The target was a ribosome-associated protein of the HPF/RaiA family from an unclassified Flavobacterium, possibly one domain of a longer chain. Proteins of this family bind ribosomes and help keep them inactive when growth slows.

Target sequence: MEIITQFVRTNKNNTAQKLVTEKLELITKHFDWVIRANVIFKEDKVTYGKGKICEIILSCPGVLLFASADNESFEVAIAESIRDLEIQLHKRKSELQTF

The binder was a nanobody, a single antibody domain that usually holds its target through three variable loops, CDR1 to CDR3. Its residues are numbered sequentially along the chain shown.

Starting binder sequence: QVQLQESGGGLVQAGGSLRLSCTASGRDFSKLSMGWFRQAPGKDREFVAAIDWSRGTTDNAGSVKGRFTISRDNAKNTVYLQMNSLKPEDTAVYYCAARFGSIERDEAFYQYWGQGTQVTVSS

The two are predicted to dock like this:
């Protein structure tokens, strides 16, 4: 699976990039139909939010799966987005198996 | 997964108004940020306006600020671009675009595109 990571309007964070790569490889291990992950890390400087954003798009046959989280750190935002994608991956696998 | 269809383009005199519509079909419209881009003859495609999926926050290019208004109707899966005080330099093909995630100005972040609608502003 190809993993493309971008830092948009925020400093590159090698720890976050390594963590999201490891988590994505782990949760997609049993979903070999996932082609690519596009990861965008953003920072929101507005005082209302927590400000560390992780957006993840998984490219799958016939569908894109999407998760986003905004939290105090990229590490927590990664964990939330990964948990959401895990649920979606299992649901999509069930949809494919009904045929 | 998502298909976009623009409408409302046409010929208008300078100082006039047009309203563009973009209707999305497929899944997950409520998770999509929507944008308008335009391409004038012989120029690169440029950002016009975008509206966020969650809070409806908008962003407008400086060249259209105060003249163009982007809005959305989630019940109709439709985004609108109200274009007022049109100038000849607004002449372009206008494209509707959609992405998962918060709004962006760079077209490379948009996953879905319409075919475009021509807007021509005569002097």
């Amino acid at each position: 699976m190809e993993i493309i990571t971008q830092f948009v309007r925020t400093n590159k964070n090698n720890t976050a990039q390594k963590l999201v790569t490891e988590k994505l490889e782990l949760i997609t291990k049993h979903f070999d139909w996932v082609i690519r992950a596009n990861v965008i890390f953003k920072e929101d400087k507005v005082t209302y939010g927590k400000g560390k954003i992780c957006e993840i798009i998984l490219s799958c046959p016939g569908v894109l799966l999407f998760a986003s989280a905004d939290n105090e750190s990229f590490e927590v935002a990664i964990a939330e987005s990964i948990r959401d994608l895990e649920i979606q991956l299992h649901k999509r696998k069930s949809e494919l198996q009904t045929f | 997964q998502v298909q976009l269809q623009e409408s409302g383009g046409g010929l208008v005199q300078a100082g006039g108004s047009l309203r563009l519509s973009c209707t999305a079909s497929g899944r997950d419209f409520s998770k999509l940020s929507m944008g308008w881009f335009r391409q004038a003859p012989g120029k690169d495609r440029e950002f016009v306006a975008a509206i966020d999926w969650s809070r409806g926050t908008t962003d407008n290019a400086g060249s259209v600020k105060g003249r163009f208004t982007i809005s959305r109707d989630n019940a109709k899966n439709t985004v609108y671009l109200q274009m007022n005080s049109l100038k000849p330099e607004d002449t372009a093909v206008y494209y509707c675009a959609a992405r998962f995630g918060s709004i962006e100005r760079d077209e490379a972040f948009y996953q879905y595109w319409g075919q475009g609608t021509q807007v021509t502003v005569s002097s």

Structures and binding outcomes alike were computed with a prediction model; none was measured.

In the starting model, CDR3 did most of the work, lying against a largely β-stranded face of the target. Binder Phe100 packed on target Ile57, Leu64 and Phe66, and binder Phe109 on target Val8 and Ile40. Between these greasy patches lay a charged one. Binder Arg99 formed a salt bridge with target Glu55, though close to the like charge of target Lys42, while binder Glu104 paired with target Arg9 and Lys42. Binder Ser102 hydrogen-bonded to target Lys42 and Glu55. At the edge, binder Gln111 packed on target Leu64, and framework residue Gln1 reached target Val63 and the backbone of target Leu64.

Each mutant below was built on the parent sequence, meaning the best design up to that point.

## Mutant 1: Phe100 to Pro, Asp106 to Glu, Phe109 to Thr

All three replacements lay in CDR3. Phe100 and Phe109 made the hydrophobic contacts described above; Asp106 had no steady target contact.

The triple variant was predicted to bind the target better, and it became the parent sequence. Pro100 still packed on target Ile57 and Phe66, and Thr109 on target Ile40. Binder Gln111 now also touched target Ile57, and binder Tyr112 reached target Leu64, while the Gln1 contacts were lost. Smaller side chains at 100 and 109 may have let the loop settle closer, but the three effects cannot be separated.

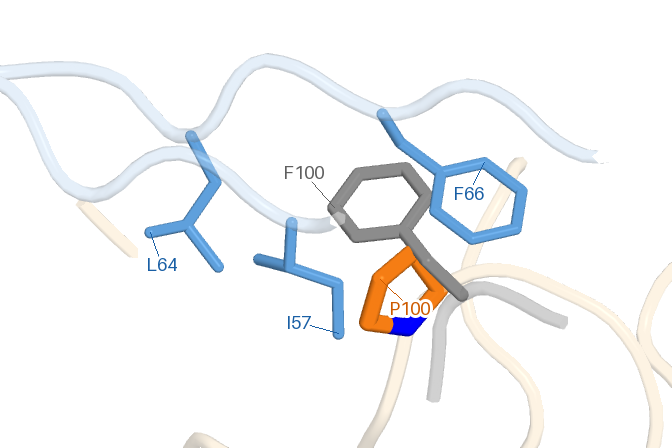
Phe100 to Pro, with the old side chain in gray, the new one in orange and target residues Ile57, Leu64 and Phe66 in blue. Throughout, dashed lines are the polar contacts of just the one model drawn; a bond that most other predictions lack is treated as absent in the text.

## Mutant 2: Arg27 to Leu, Thr109 to Ser

Binder Arg27, in CDR1, sat near the like charge of target Arg92. Binder Thr109 packed on target Ile40.

Engineered into the parent sequence, the two replacements were predicted to loosen binding to the target, and they were not kept. Leu27 packed on target Leu64, but Ser109 made only marginal contact with target Val8, Ile40 and Lys42. The binder also shifted, bringing binder Glu104 near the like charge of target Glu55. Serine is smaller than threonine and lacks its methyl group, which probably explains the weaker packing at 109.

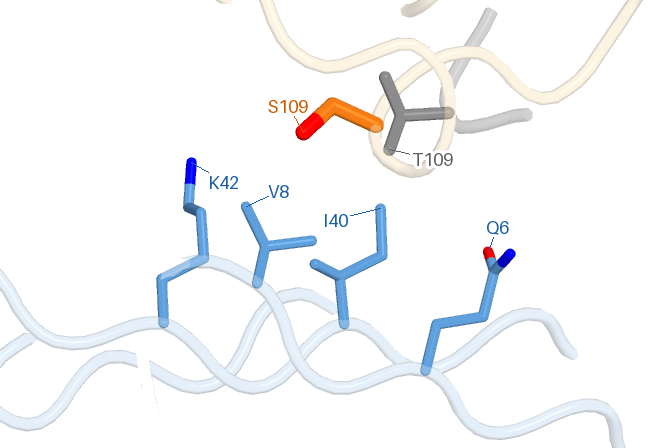
Thr109 to Ser, shown with target residues Gln6, Val8, Ile40 and Lys42.

## Mutant 3: Arg27 to Phe, Gly101 to Arg, Glu106 to Gly

Arg27 was again the residue near target Arg92. Binder Gly101, in CDR3, only grazed target Phe66, and binder Glu106 had no steady contact.

When these replacements were introduced into the parent sequence, predicted binding was greatly weakened, and the parent stood. The model no longer placed the binder reliably, so no new contacts can be read. One possible cause is bulk at 101, where glycine had left little room between the loop and target Phe66.

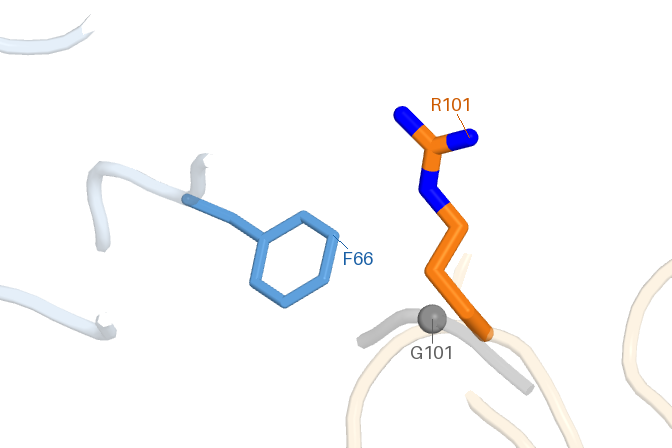
Gly101 to Arg, shown with target residue Phe66.

## Mutant 4: Arg27 to Leu, Gly101 to Pro

This mutant paired the leucine already seen at 27 with a proline at 101. The residues replaced were Arg27, near target Arg92, and Gly101, beside target Phe66.

The double variant was predicted to bind the target far worse, and it was dropped. Yet Leu27 packed on target Leu64 and Pro101 on target Phe66, so the contacts alone do not explain the result. Leucine at 27 had also been part of mutant 2, where the loss was smaller, which casts suspicion on the proline without proving it.

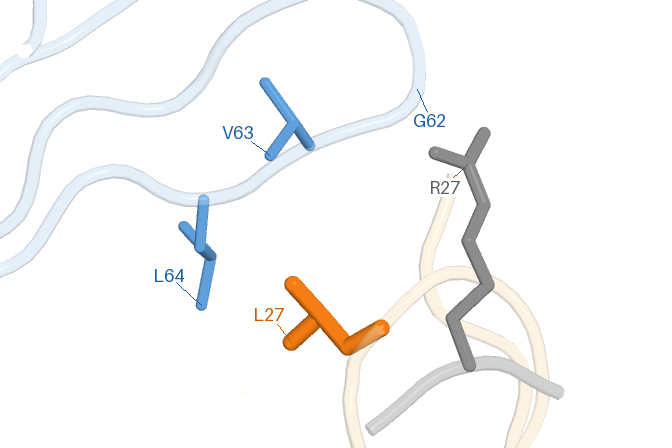
Arg27 to Leu, shown with target residues Gly62, Val63 and Leu64.

## Mutant 5: Arg99 to Asn, Pro100 to Tyr, Thr109 to Leu

These CDR3 positions all touched the target: Arg99 through its salt bridge with target Glu55, Pro100 on target Ile57 and Phe66, and Thr109 on target Ile40.

Engineered into the parent sequence, the three replacements were predicted to loosen binding severely, and the parent was retained. No dependable placement of the binder emerged. Asparagine carries no charge and could not have kept the salt bridge with target Glu55, a likely part of the loss.

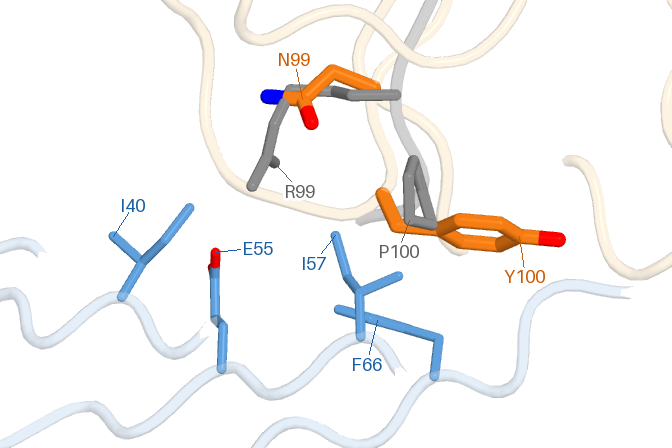
Pro100 to Tyr and Arg99 to Asn, shown with target residues Ile40, Glu55, Ile57 and Phe66.

## Mutant 6: Ala108 to Ser, Gln111 to Leu

Binder Ala108 lay near target Gln6 with little real contact. Binder Gln111 packed on target Ile57 and Leu64.

When the pair was introduced into the parent sequence, predicted binding was left essentially unchanged, and the parent was kept. Ser108 hydrogen-bonded to target Gln6 through both its backbone and its side chain, but Leu111 kept only target Ile57 and let go of target Leu64. The polar gain and the hydrophobic loss may have offset each other.

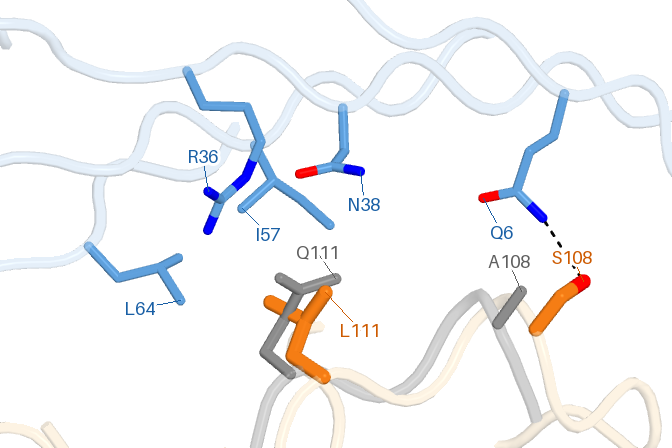
Gln111 to Leu and Ala108 to Ser, shown with target residues Gln6, Arg36, Asn38, Ile57 and Leu64.

## Mutant 7: Ala108 to Ser, Gln111 to Ile

The same serine was paired here with isoleucine instead of leucine, replacing the same Ala108 and Gln111 contacts.

The double variant was predicted to bind the target better, and it became the new parent sequence. Ser108 hydrogen-bonded to target Gln6, and Ile111 packed on both target Ile57 and Leu64. Since mutants 6 and 7 differed only at 111, the comparison favors isoleucine over leucine there. The branched side chain probably fitted the greasy patch better.

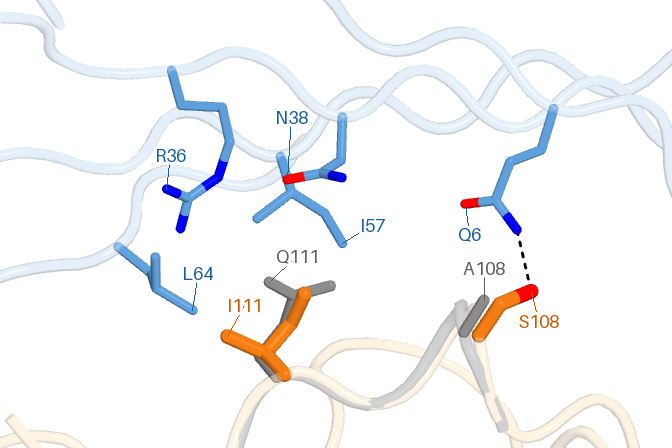
Gln111 to Ile and Ala108 to Ser, shown with target residues Gln6, Arg36, Asn38, Ile57 and Leu64.

## Mutant 8: Pro100 to Ala, Glu104 to Tyr, Ser108 to Leu

Pro100 packed on target Ile57 and Phe66, Glu104 formed salt bridges with target Arg9 and Lys42, and Ser108 hydrogen-bonded to target Gln6.

Engineered into the parent sequence, this trio was predicted to loosen binding greatly, and it was rejected. The binder had no reliable position in the model. Tyrosine is neutral, so the pairing with two basic target residues would have been lost, though the other replacements may have contributed.

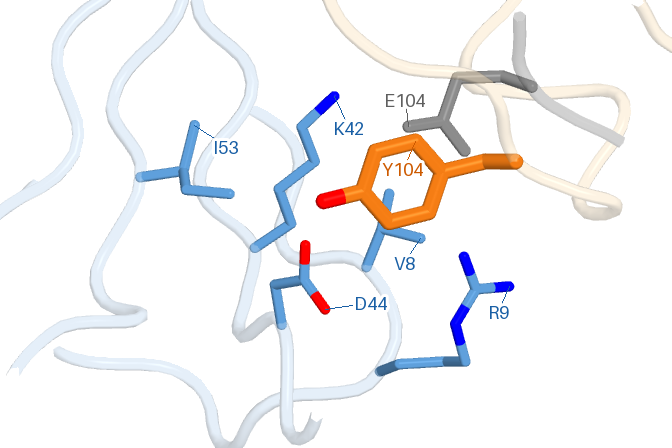
Glu104 to Tyr, shown with target residues Val8, Arg9, Lys42, Asp44 and Ile53.

## Mutant 9: Arg27 to Ala, Glu104 to Ile

In this parent, Arg27 made only slight contact with target Gly62. Glu104 held its salt bridges with target Arg9 and Lys42.

When both replacements were introduced into the parent sequence, predicted binding was weakened, and neither was carried forward. Ala27 touched nothing steadily. Ile104 packed on target Lys42, while binder Glu106 moved in to pair with target Arg9 and pack on target Val8; binder Ile111 lost target Leu64. Glu106 seems to have made up only part of the charge pairing that isoleucine could not supply.

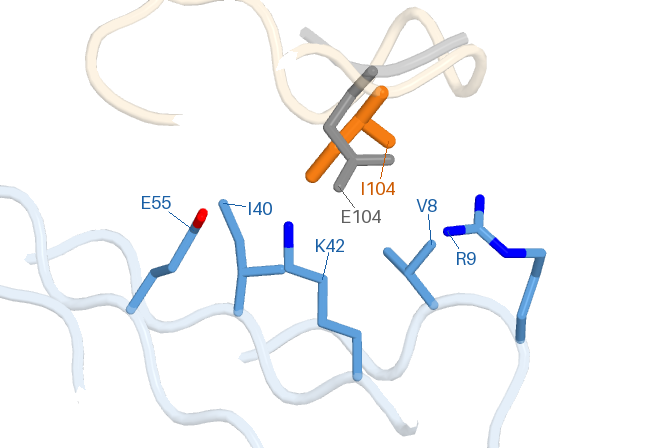
Glu104 to Ile, shown with target residues Val8, Arg9, Ile40, Lys42 and Glu55.

## Mutant 10: Asp28 to Trp, Arg99 to Asn

Binder Asp28, in CDR1, lay at the margin near target Val63. Arg99 formed the salt bridge with target Glu55.

The double variant was predicted to bind the target far worse, and the parent stayed in place. The model gave no trustworthy pose. Losing the positive charge opposite target Glu55 is again a plausible cause, but the large tryptophan may share the blame.

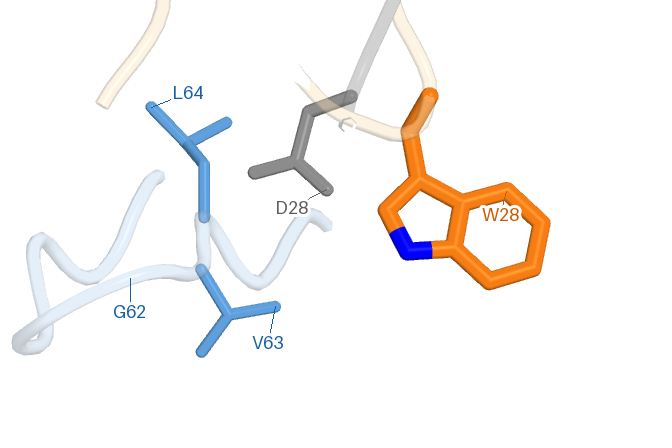
Asp28 to Trp, shown with target residues Gly62, Val63 and Leu64.

## Mutant 11: Arg99 to Val, Gly101 to Met, Thr109 to Ser

Arg99 paired with target Glu55, Gly101 sat lightly against target Phe66, and Thr109 packed on target Ile40.

Engineered into the parent sequence, the three replacements were predicted to loosen binding drastically, and none was kept. Placement of the binder was again unreliable. Valine, like asparagine, cannot form a salt bridge with target Glu55, which fits the outcome without isolating position 99.

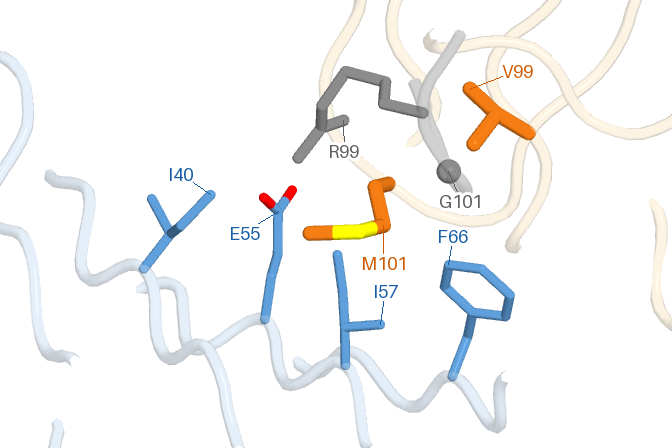
Gly101 to Met and Arg99 to Val, shown with target residues Ile40, Glu55, Ile57 and Phe66.

## Mutant 12: Ser108 to Glu, Ile111 to Gln

Ser108 hydrogen-bonded to target Gln6, and Ile111 packed on target Ile57 and Leu64. Glutamine was the residue originally found at 111.

When the pair was introduced into the parent sequence, predicted binding was weakened, and the parent was retained. Glu108 bonded to target Gln6 through its backbone only, and Gln111 kept target Ile57 but not target Leu64. A polar side chain is probably a poorer partner for that hydrophobic patch.

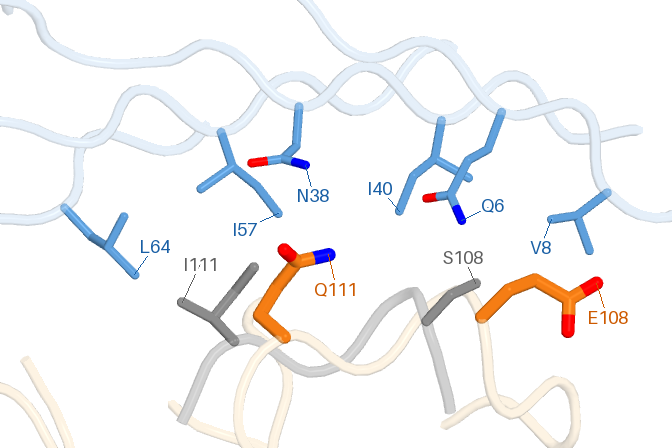
Ile111 to Gln and Ser108 to Glu, shown with target residues Gln6, Val8, Asn38, Ile40, Ile57 and Leu64.

## Mutant 13: Met34 to Ile, Pro100 to Phe

Binder Met34, in CDR1, made no steady target contact. Pro100 packed on target Ile57 and Phe66, and phenylalanine was its original predecessor.

The double variant was predicted to bind the target worse, and it was set aside. Phe100 covered target Ile57, Leu64 and Phe66, more surface than proline had, but binder Ile111 lost target Leu64. The larger ring may have displaced Ile111 from that residue.

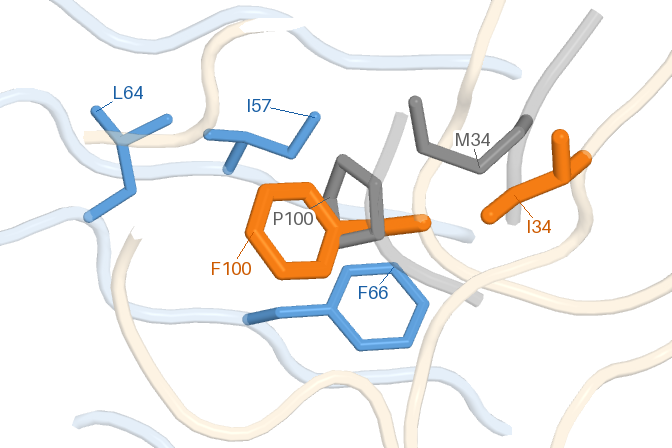
Pro100 to Phe and Met34 to Ile, shown with target residues Ile57, Leu64 and Phe66.

## Mutant 14: Pro100 to Tyr, Thr109 to Leu, Ile111 to Pro

Here the three hydrophobic contact points of CDR3 changed together: Pro100 on target Ile57 and Phe66, Thr109 on target Ile40, and Ile111 on target Ile57 and Leu64.

Engineered into the parent sequence, the trio was predicted to loosen binding by a large margin, and it was discarded. The binder could not be placed with any certainty, so the model does not show which replacement did the harm.

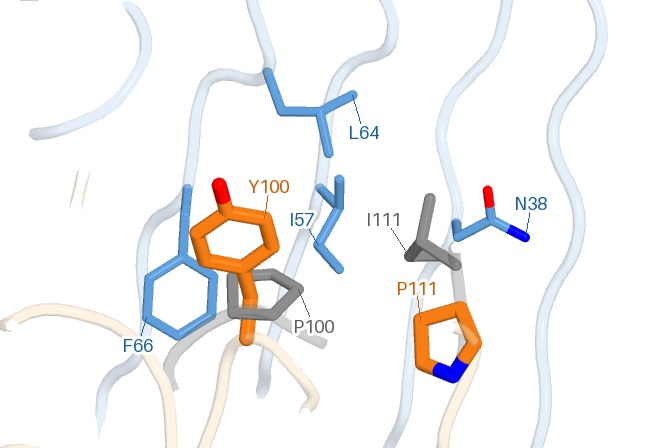
Pro100 to Tyr and Ile111 to Pro, shown with target residues Asn38, Ile57, Leu64 and Phe66.

## Mutant 15: Trp53 to Tyr, Ser54 to Asn, Glu104 to Asp

Binder Trp53 and Ser54, in CDR2, had no steady target contact. Glu104 formed salt bridges with target Arg9 and Lys42.

When the three replacements were introduced into the parent sequence, predicted binding was improved, and all were carried forward. Tyr53 and Asn54 still touched nothing steadily. Asp104, shorter but equally charged, kept both salt bridges, and binder Glu106 now packed on target Val8. Retaining the negative charge probably mattered, but the contacts do not show where the gain came from.

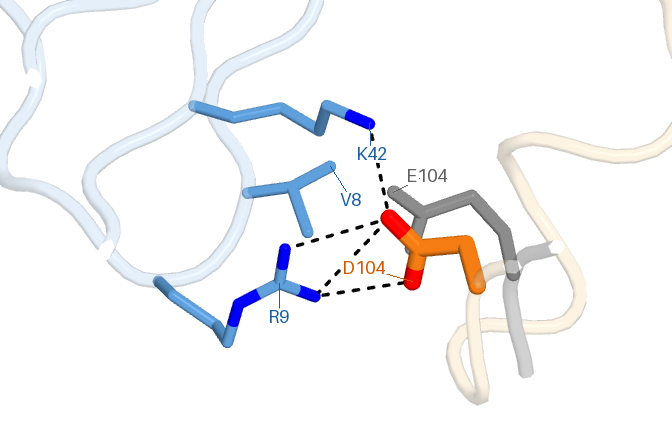
Glu104 to Asp, shown with target residues Val8, Arg9 and Lys42.

## Mutant 16: Ser108 to His, Thr109 to Pro, Tyr112 to Met

In the updated parent, Ser108 hydrogen-bonded to target Gln6 through both backbone and side chain. Thr109 packed on target Ile40, and Tyr112 on target Leu64.

The triple variant was predicted to bind the target far worse, and the parent was kept. His108 retained the backbone bond and packed on target Gln6, Pro109 packed on target Val8 instead of target Ile40, and Met112 stayed on target Leu64. These modest changes do not account for so large a loss.

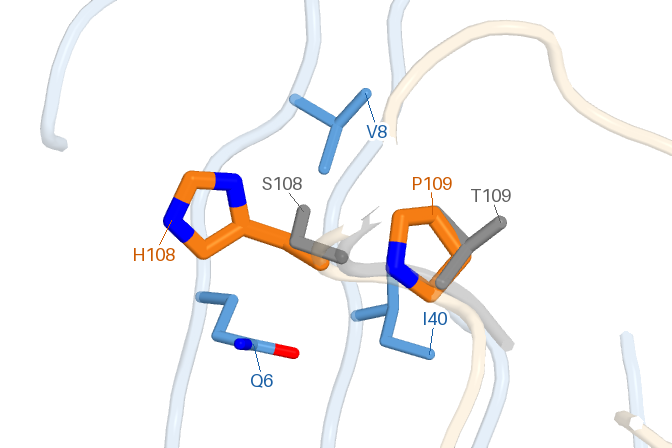
Thr109 to Pro and Ser108 to His, shown with target residues Gln6, Val8 and Ile40.

## Mutant 17: Arg27 to Lys, Gly101 to Tyr, Thr109 to Ile

Arg27 now hydrogen-bonded to the backbone of target Gly62, still near the like charge of target Arg92. Gly101 sat beside target Phe66, and Thr109 packed on target Ile40.

Engineered into the parent sequence, the three replacements were predicted to loosen binding heavily, and the parent stood. Lys27 lost its contact, Tyr101 packed on target Phe66, and Ile109 stayed on target Ile40. Meanwhile binder Pro100 left target Phe66, binder Ile111 left target Ile57, and Ser108 lost its bond to target Gln6. The bulky tyrosine may have pushed Pro100 aside.

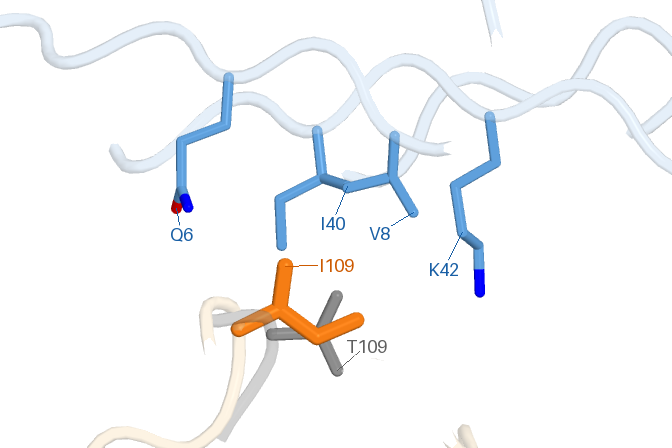
Thr109 to Ile, shown with target residues Gln6, Val8, Ile40 and Lys42.

## The resulting design

The best design overall was the parent sequence set by mutant 15, predicted to bind far better than the starting nanobody.

Final binder sequence: QVQLQESGGGLVQAGGSLRLSCTASGRDFSKLSMGWFRQAPGKDREFVAAIDYNRGTTDNAGSVKGRFTISRDNAKNTVYLQMNSLKPEDTAVYYCAARPGSIDREESTYIYWGQGTQVTVSS

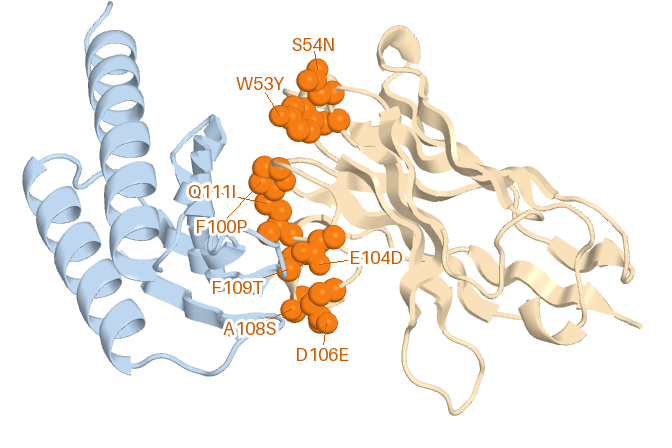
The whole final complex, with the target in pale blue, the binder in pale orange and the side chains that differ from the start as orange spheres.

## What this target wants from a binder

The predictions favored a CDR3 that matched alternating charged and greasy patches on the target. Most replacements were tested in groups, so these lessons are provisional.

Position 99 seemed to need a positive charge for target Glu55; every neutral substitute came with a large predicted loss. Position 104 suited an acid facing target Arg9 and Lys42. Aspartate and glutamate both kept those salt bridges, whereas isoleucine and tyrosine appeared only in weaker mutants.

On the hydrophobic side, position 100 favored compact proline against target Ile57 and Phe66; alanine, tyrosine and a return to phenylalanine all came with losses. Position 111 favored isoleucine against target Ile57, with leucine the weaker choice in the one direct comparison. Threonine at 109, on target Ile40, was never bettered by a smaller or greasier residue. Serine at 108 offered a small polar partner for target Gln6, and Tyr112 was best left on target Leu64.

The clearest warning concerned position 101. Arginine, proline, methionine and tyrosine each accompanied a large predicted loss, so glycine beside target Phe66 looked safest. Arg27 was also best left alone, since no substitute there came with a gain. Finally, added contact was no guarantee of better predicted binding: several mutants packed new surface against the target and still fell behind.